# Editing an antibody Fv against a DUF4286 protein

The target is a DUF4286 domain-containing protein from unclassified Ignavibacteriales.

Target sequence: MIYYKVNISLNKNIENKWLDWMNKIHVPEVLNTGYFLGHKILKNIQPENDQDKVEYTIMYECESINKYLEYSVKAAPELQKKHTELFKGTFTANREILEAI

Starting Fv, with VH and VL each numbered sequentially: VH: QVQLQQPGAELVKPGASVKLSCKASGYTSPFALDHWVKQRPGHGLEWIGEIVPVYDIINYNEKIQKKATLTADKSSSTAFMQLSSLTSEDSAVYYCARQDAKYDSTVWGAGTTVTVSS VL: DILLTQSPAILSVSPGERVSFSCRASQSVSRFLHWYQQRTNGSPRLLIKYATTLESGIPSRFSGSGSGTDFTLSINSVESEDIANYYCQQSFGRTSTFGSGTKLEIK

Here is the predicted structure of the unmutated complex.
């Protein structure tokens, strides 16, 4: 099992708008590409956040590294561009690919 | 700006093979996706397959029963498509196209006209 | 495979008219639908990517709409240079497909 981990740091003032859009639009679009089996959205509680920031982790389950790599070339650029267009200047992101042992 | 160069024409005999080239010039990323498309005279566009050389991703149109083999030479920025066991149904124009998200570009070659004739 | 149905096969309009091209997918392709123009003896030319995004260098009279299964390409004021075949293409999943095309004619 491969886990696609997206770590997001947001300005606190956009948190509710971002969560609403993520749950209603973005995550369904990512899942509908067919590359992932499921997801979780996790709010990072420790370590402590900046006063003006909140941190989230989105975990997508992926059946193989090859399916992830295909997603990364064929779908990820457009979906990430849409996120950036809506929230630019209000977030930072980094990504990790993890394998279950 | 990236450009794709394809040979203009190939004349081949039935039963033979041909290897078509698609050479990129200009700026491109290693993550670019190359597509191959067939068009018979008077017909529409038929997708053959795609390749991303850095990840060894190769996908084919399942209806084309291993007619085509896609390869690439990363050092020369050249994609190749080999067509085997040629018949008159393989007479067509074959286009390559490169999609590059880094440069926000999609570019098409001029196509290679393959004529299968005895 | 995802089937793309384009209708009608031929559109015939007068210069300056608005024209719309239809593409219907047999299952959802989300926003992964693209529109191409092909003039006689020319290579395919990308017009609209991801259903609605105008490709750089394409005139603003072209626009795209839709998501999921129903997609539309529009030309808001047809010009004589727009005489061509128009194809939709989906890039959803592992394989791609093209629609059968719609020919645009000018009266």
């Amino acid at each position: 099992m491969i886990y696609y981990k997206v770590n997001i740091s947001l300005n606190k003032n956009i948190e509710n708008k971002w969560l609403d859009w993520m749950n209603k639009i973005h995550v369904p679009e990512v899942l509908n590409t067919g590359y992932f089996l499921g997801h979780k959205i996790l709010k990072n509680i420790q370590p402590e956040n900046d006063q003006d920031k909140v941190e989230y982790t989105i975990m997508y389950e992926c059946e193989s590294i090859n399916k992830y790599l295909e997603y990364s070339v064929k779908a990820a650029p457009e979906l990430q561009k849409k996120h950036t267009e809506l929230f630019k200047g209000t977030f930072t992101a980094n990504r990790e690919i993890l394998e279950a042992i | 700006q990236v450009q794709l160069q394809q040979p203009g024409a190939e004349l081949v005999k039935p039963g033979a093979s041909v290897k078509l080239s698609c050479k990129a010039s200009g700026y491109t990323s290693p993550f670019a996706l190359d597509h191959w498309v067939k068009q018979r005279p008077g017909h529409g566009l038929e997708w053959i397959g795609e390749i991303v050389p850095v990840y060894d991703i190769i996908n084919y149109n399942e209806k084309i029963q291993k007619k085509a083999t896609l390869t690439a030479d990363k050092s020369s920025s050249t994609a190749f498509m080999q067509l085997s066991s040629l018949t008159s149904e393989d007479s067509a124009v074959y286009y390559c196209a490169r999609q590059d998200a880094k440069y926000d570009s999609t570019v098409w070659g001029a196509g290679t006209t393959v004529t299968v004739s005895s | 495979d995802i089937l793309l149905t384009q209708s009608p096969a031929i559109l015939s309009v007068s210069p300056g008219e608005r024209v719309s091209f239809s593409c219907r997918a047999s299952q959802s392709v989300s926003r992964f639908l693209h529109w191409y123009q092909q003039r006689t003896n020319g290579s395919p030319r990308l017009l609209i990517k991801y259903a609605t995004t105008l490709e750089s260098g394409i005139p603003s009279r072209f626009s795209g709409s839709g998501s999921g299964t129903d997609f539309t390409l529009s030309i808001n004021s047809v010009e004589s240079e727009d005489i061509a075949n128009y194809y939709c293409q989906q890039s959803f999943g592992r394989t791609s497909t093209f629609g059968s095309g719609t020919k645009l004619e000018i009266k």

All structures and binding outcomes described here come from computation, not measurement.

## VL R31L and VL R94V

The starting Fv is the first template. Its VL Arg31 forms salt bridges with target Glu29 and Glu78, while VL Arg94 pairs with target Glu70 and makes a backbone hydrogen bond to Lys74. Predicted affinity after R31L and R94V stands far below that of the template. The mutant has no reliable pose, plausibly because two hydrophobic residues now face acidic groups without balancing their charge.

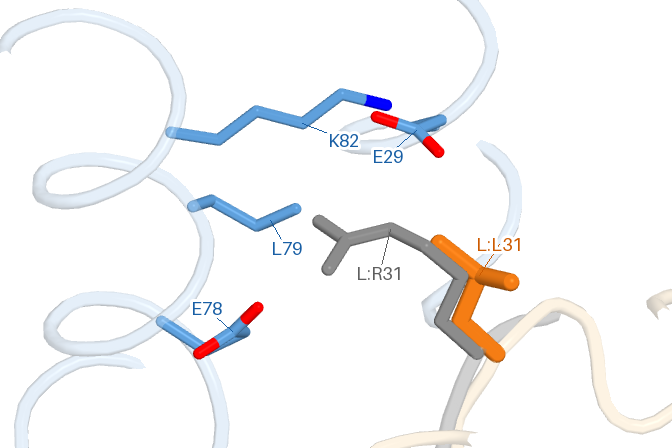
VL R31L overlaid on the template's pose near target Glu29, Glu78 and Lys82, with the old side chain gray, the new one orange and target residues blue. The close-ups each come from a single predicted structure, whose polar contacts are dashed; only those that persist from model to model count as bonds in the text.

## VH V52F and VL R94D

VH Val52 rests against target Val73, and VL Arg94 pairs with target Glu70. Engineered into the template, V52F and R94D are predicted to loosen binding greatly. No dependable complex emerges. Aspartate probably repels Glu70, and phenylalanine may crowd Val73, but the two effects cannot be separated.

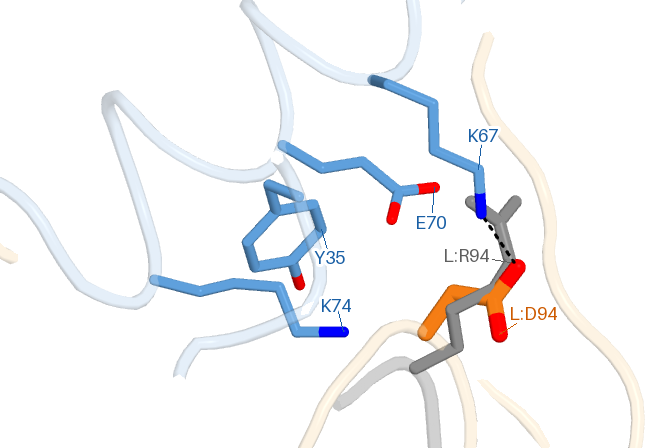
VL R94D beside target Tyr35, Lys67, Glu70 and Lys74.

## VH D104L and VL Y50L

VH Asp104, in CDR-H3, grazes target Lys81, and VL Tyr50, in CDR-L2, lies against target Glu78. The D104L and Y50L mutant is expected to be about as able to bind as the template, which is retained.

VL Leu50 still meets Glu78, suggesting that this contact needs no aromatic ring, while VH Leu104 finds no lasting partner. New polar contacts from VL to target Lys82 and Glu85 may offset lost VH packing on target Leu69, Val73 and Pro77.

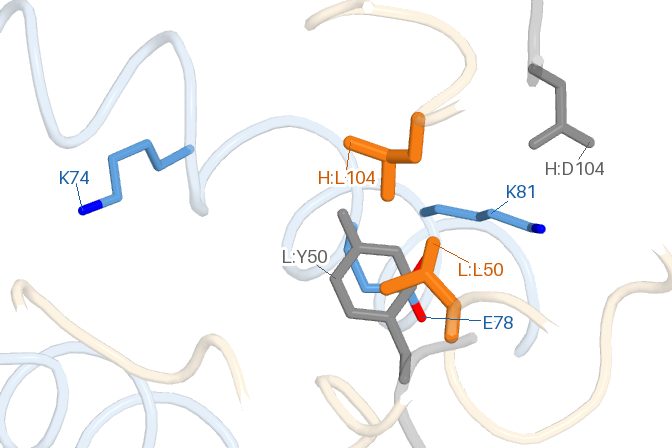
VL Y50L and VH D104L with target Lys74, Glu78 and Lys81.

## VH Y55A and VH Q99F

VH Tyr55, in CDR-H2, covers Leu69 and Val73 on a target helix, whereas VH Gln99, in CDR-H3, has no consistent contact. On this prediction, Y55A with Q99F would make binding stronger, and the mutant becomes the template.

VH Ala55 sits against target Leu69 and Glu70, and VH Phe99 only brushes Val73. Their neighbors adjust: VH Phe31 takes over from VH Val52 on target Val73, and VH Ile57 trades target Leu69 for Asn66. The small alanine may let the loop settle more comfortably on the helix, although Phe99 could also contribute.

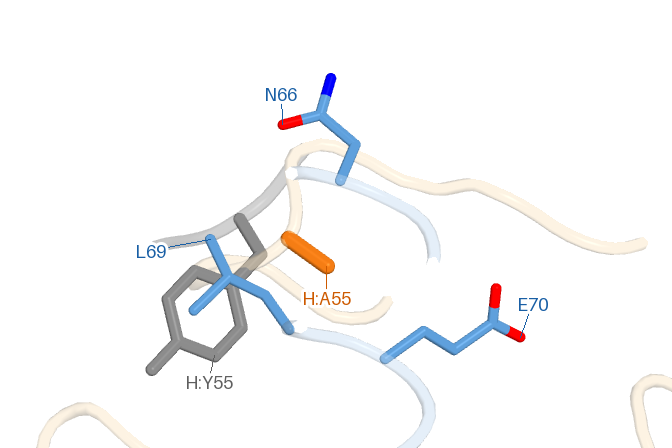
VH Y55A near target Asn66, Leu69 and Glu70, with the old binder overlaid on the new pose.

## VL S30L and VL F32D

In CDR-L1 of the new template, VL Ser30 hydrogen-bonds to target Glu29, and VL Phe32 nestles against target Ala75, Glu78 and Leu79. Computed affinity after S30L and F32D falls far below the template's, and the Fv cannot be placed with confidence. Leucine cannot supply serine's side-chain hydrogen bond, and aspartate likely fits poorly on a largely nonpolar patch beside Glu78.

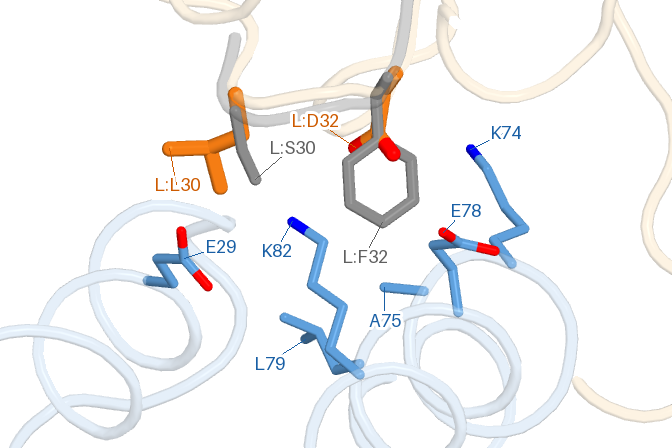
VL F32D and S30L with target Glu29, Ala75, Glu78 and Leu79.

## VH L33P and VL F32Y

VH Leu33, in CDR-H1, leans on target Lys74, next to the patch occupied by VL Phe32. Introduced together, L33P and F32Y are predicted to loosen binding sharply.

The pose shifts. VL Tyr32 hydrogen-bonds to the backbone of target Ala75 but loses Leu79, VH Pro33 scarcely reaches Lys74, and VH Phe31 leaves target Val73. Proline may distort its loop, or the added hydroxyl may displace the ring. The new hydrogen bond evidently does not compensate.

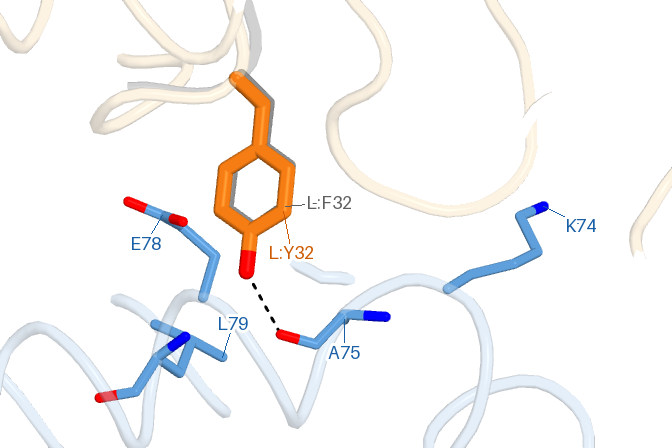
VL F32Y among target Lys74, Ala75, Glu78 and Leu79.

## VH A55Y and VH T106Y

VH Ala55 touches target Leu69 and Glu70, while VH Thr106, in CDR-H3, has no stable contact. A55Y with T106Y is expected to leave the Fv much less able to bind. No trustworthy pose is available to explain this. Restoring tyrosine at VH 55 may undo the fit of CDR-H2, though an indirect effect of VH Tyr106 is also possible.

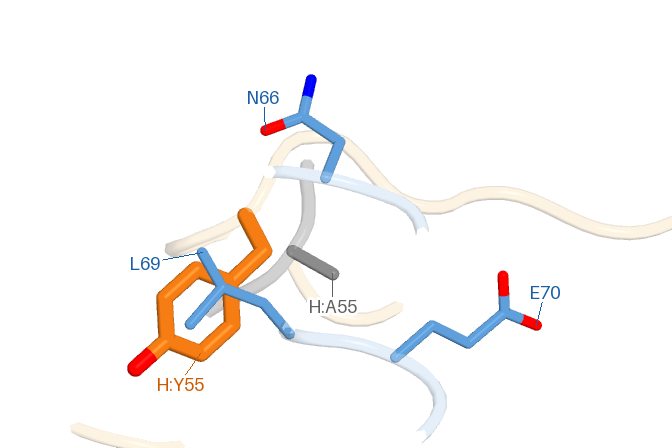
VH A55Y overlaid on the template's pose beside target Asn66, Leu69 and Glu70.

## VH A55Y and VL E55D

The same replacement of VH Ala55, on target Leu69 and Glu70, now accompanies a shortening of VL Glu55, which has no regular target partner. On this prediction, A55Y with E55D would make binding far weaker.

VH Tyr55 returns to target Leu69 and Val73, and earlier features return with it: VH Val52 replaces VH Phe31 on Val73, and VH Ile57 leaves target Asn66. Because E55D is conservative and makes no contact, the bulky tyrosine is the likelier cause.

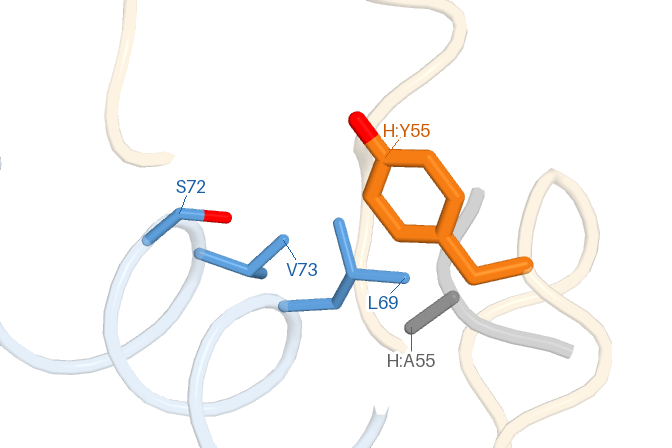
VH A55Y near target Leu69, Ser72 and Val73, with the old binder overlaid on the new pose.

## VH V54A and VL F92W

VH Val54 contacts target Val73, and VL Phe92, in CDR-L3, lies over target Asn32 and Thr33. Modelled affinity after V54A and F92W stands below that of the template.

VL Trp92 keeps the same partners, but VH Ala54 loses hold of the target, and VH contacts with target Asn66, Glu70 and Lys74 thin out. Lost nonpolar packing at VH 54 is a reasonable explanation, though tryptophan may carry its own cost.

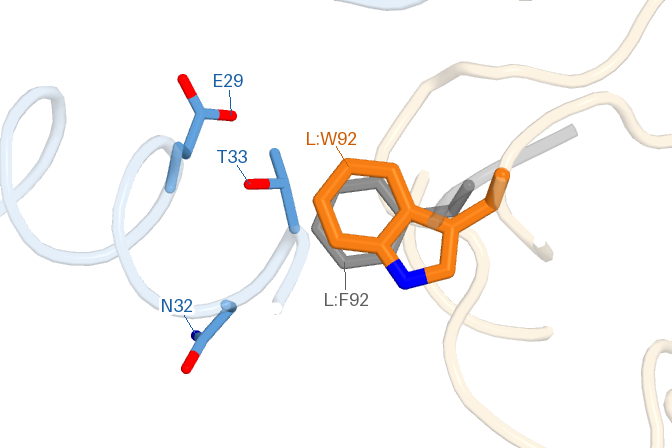
VL F92W with target Glu29, Asn32 and Thr33.

## VH A55F and VL F92Q

VH Ala55 adjoins target Leu69 and Glu70, and VL Phe92 covers target Asn32 and Thr33. Built into the template, A55F and F92Q are computed to loosen binding severely, leaving the pose uncertain. Phenylalanine may crowd the helix much as tyrosine seems to, while glutamine gives up a broad, flat packing surface.

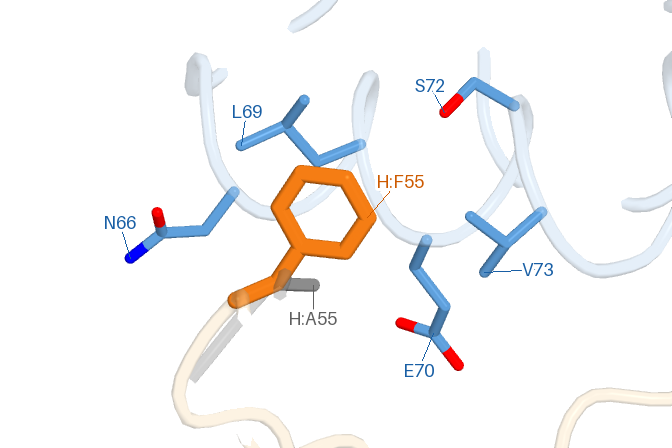
VH A55F overlaid on the template's pose near target Leu69, Glu70 and Val73.

## VH L33G and VL R94G

VH Leu33 and VL Arg94 both engage target Lys74, and the arginine also meets target Tyr35, Lys67 and Glu70. The L33G and R94G mutant is predicted to be far less able to bind, and it adopts no convincing pose. Glycine removes both side chains and probably makes both loops more flexible.

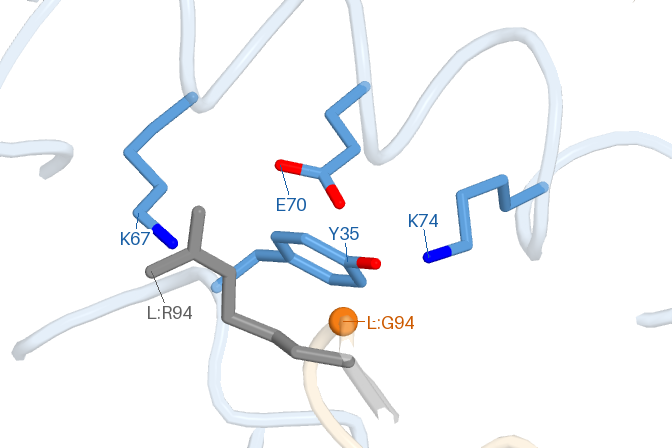
VL R94G with target Tyr35, Lys67, Glu70 and Lys74.

## VH F31Y and VH I57P

VH Phe31 rests on target Val73, and VH Ile57 spans target Asn66 and Glu70. By this prediction, F31Y with I57P would weaken binding greatly. The new contacts cannot be assigned reliably. Proline restricts the backbone and could bend CDR-H2 away from the helix, but the tyrosine cannot be ruled out.

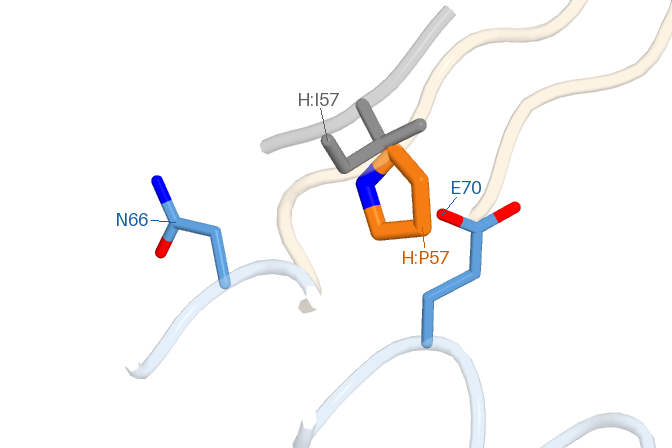
VH I57P overlaid on the template's pose beside target Asn66 and Glu70.

## VH F31E and VH D104M

VH Phe31 contacts target Val73, while VH Asp104 has no persistent partner in this template. Predicted affinity after F31E and D104M stands above the template's, and both edits are carried forward.

VH Met104 lies across target Pro77, Glu78 and Lys81. VH Glu31 still touches Val73, now joined by VH Ala101. The methionine's added packing is the likeliest benefit, although it is not tested alone. Leucine at this position found no partner in the starting Fv, so reach and flexibility may matter as much as hydrophobicity.

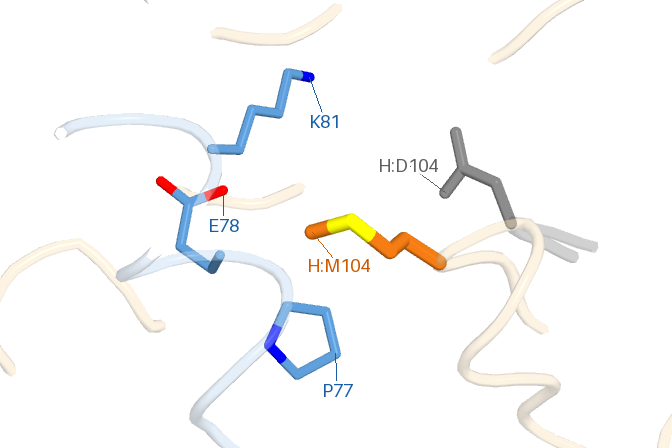
VH D104M with target Pro77, Glu78 and Lys81.

## VH A55L and VH A101I

VH Ala55 fits against target Leu69 and Glu70, and VH Ala101 against target Val73. Engineered into the template, A55L and A101I are expected to loosen binding drastically.

VH Leu55 keeps only Leu69, and VH Ile101 moves to target Pro77. VH Glu50 and Ile57 also lose their packing on target Lys74 and Asn66, respectively. The larger side chains may prop the heavy chain away from the helix.

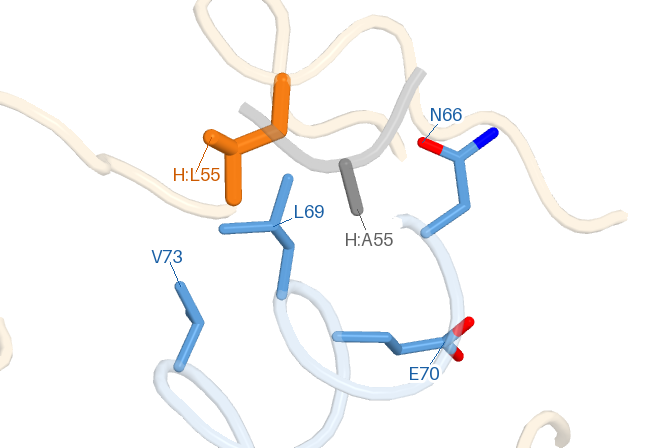
VH A55L with target Asn66, Leu69, Glu70 and Val73.

## VH V54L and VH I57T

VH Val54 now only skims target Leu69 and Val73, and VH Ile57 lies against target Asn66 and Glu70. V54L with I57T is predicted to leave the Fv better able to bind, and this mutant becomes the template.

VH Leu54 packs against both Leu69 and Val73, and VH Val52 regains Val73. VH Thr57 keeps Asn66 and hydrogen-bonds to Glu70. Either edit could account for the gain: leucine appears to fill a nonpolar gap, and threonine offers a hydroxyl to a carboxylate.

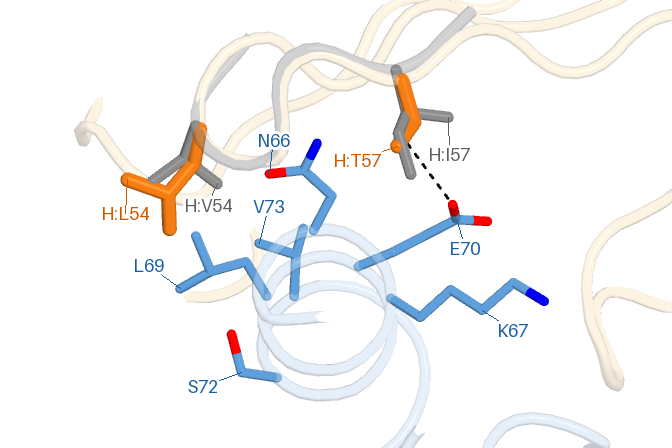
VH I57T and V54L with target Asn66, Leu69, Glu70 and Val73.

## VH A55L and VH M104S

VH Ala55 still meets target Leu69 and Glu70, and VH Met104 covers target Pro77, Glu78 and Lys81. On this prediction, A55L with M104S would make binding much weaker.

VH Ser104 holds none of the methionine's contacts. VH Leu55 keeps its partners, but VH Val52 loses target Val73 and VH Leu54 loses target Leu69. Too little reach at one site probably combines with too much bulk at the other.

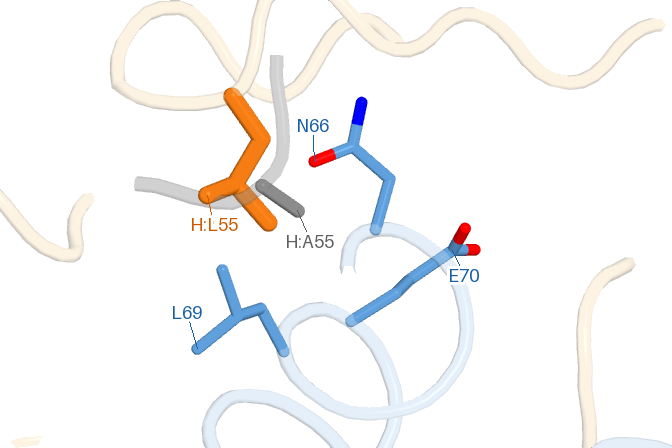
VH A55L beside target Asn66, Leu69 and Glu70.

## VL Y50M and VL R94W

VL Tyr50 touches target Glu78. VL Arg94, no longer paired with target Glu70, rests on target Tyr35 near the like charge of Lys67 and keeps its backbone hydrogen bond to Lys74. Computed affinity after Y50M and R94W stands below that of the template, which is retained.

VL Met50 preserves the Glu78 contact, and VL Trp94 packs against Tyr35 and Lys67 with the backbone bond intact. These local contacts do not explain the decline. The cost may be indirect, since VH Met104 loses target Glu78 and Lys81, and VH Val52 loses target Val73.

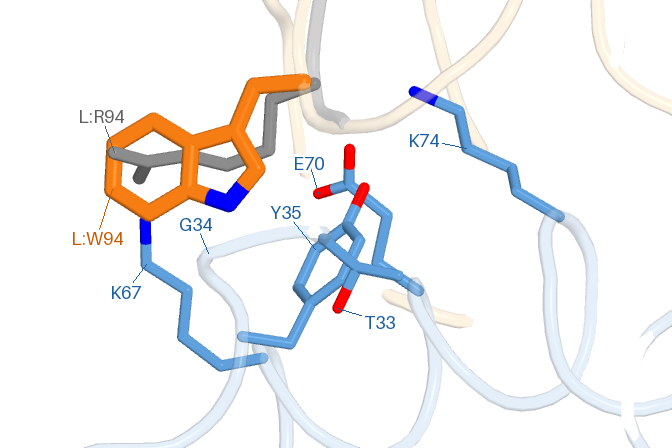
VL R94W with target Tyr35, Lys67, Glu70 and Lys74.

## VH F31E, V54L, Y55A, I57T, Q99F and D104M together

The best design carries these six VH edits and an unchanged VL. It is predicted to bind far better than the starting Fv, with a confidently modelled interface.

Final sequence: VH: QVQLQQPGAELVKPGASVKLSCKASGYTSPEALDHWVKQRPGHGLEWIGEIVPLADTINYNEKIQKKATLTADKSSSTAFMQLSSLTSEDSAVYYCARFDAKYMSTVWGAGTTVTVSS VL: DILLTQSPAILSVSPGERVSFSCRASQSVSRFLHWYQQRTNGSPRLLIKYATTLESGIPSRFSGSGSGTDFTLSINSVESEDIANYYCQQSFGRTSTFGSGTKLEIK

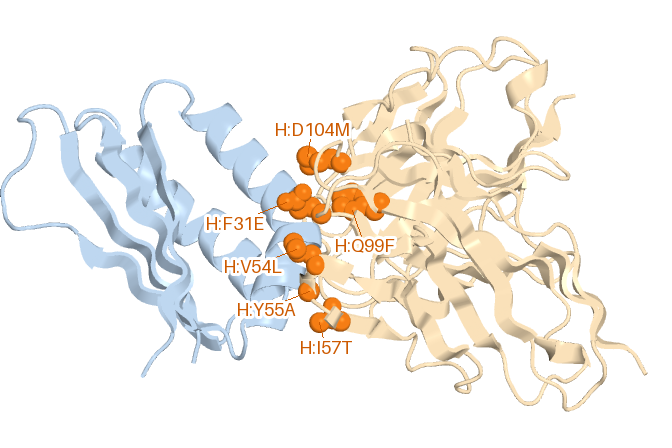
The whole final complex, with the target pale blue, the binder pale orange and side chains that differ from the start as orange spheres.

## What the target wants from a binder

The predictions favor a close fit along the target's helical surface from Asn66 to Lys82, although paired edits make each single-position preference an inference. Around target Leu69 and Val73, they favor a small alanine at VH 55 beside a larger leucine at VH 54, supported by VH Val52, Glu31 and Ala101. Target Glu70 takes hydrogen bonds from VH Thr57 and Asn59. Target Lys74 takes a salt bridge from VH Glu50, packing from VH Leu33 and backbone hydrogen bonds from VL Gly93 and Arg94. A long, flexible, nonpolar side chain at VH 104 suits target Pro77, Glu78 and Lys81.

On the light chain, the favored designs keep a positive VL Arg31 between target Glu29 and Glu78, VL Phe32 on target Ala75 and Leu79, VL Phe92 on target Asn32 and Thr33, and VL Arg94 against target Tyr35. VL 50 appears more tolerant.

The predictions most consistently disfavor mutants with bulk at VH 55 or without arginine at VL 94. They also argue against proline at VH 33 or 57, polar replacements for the two VL phenylalanines, and short side chains at VH 54 or 104.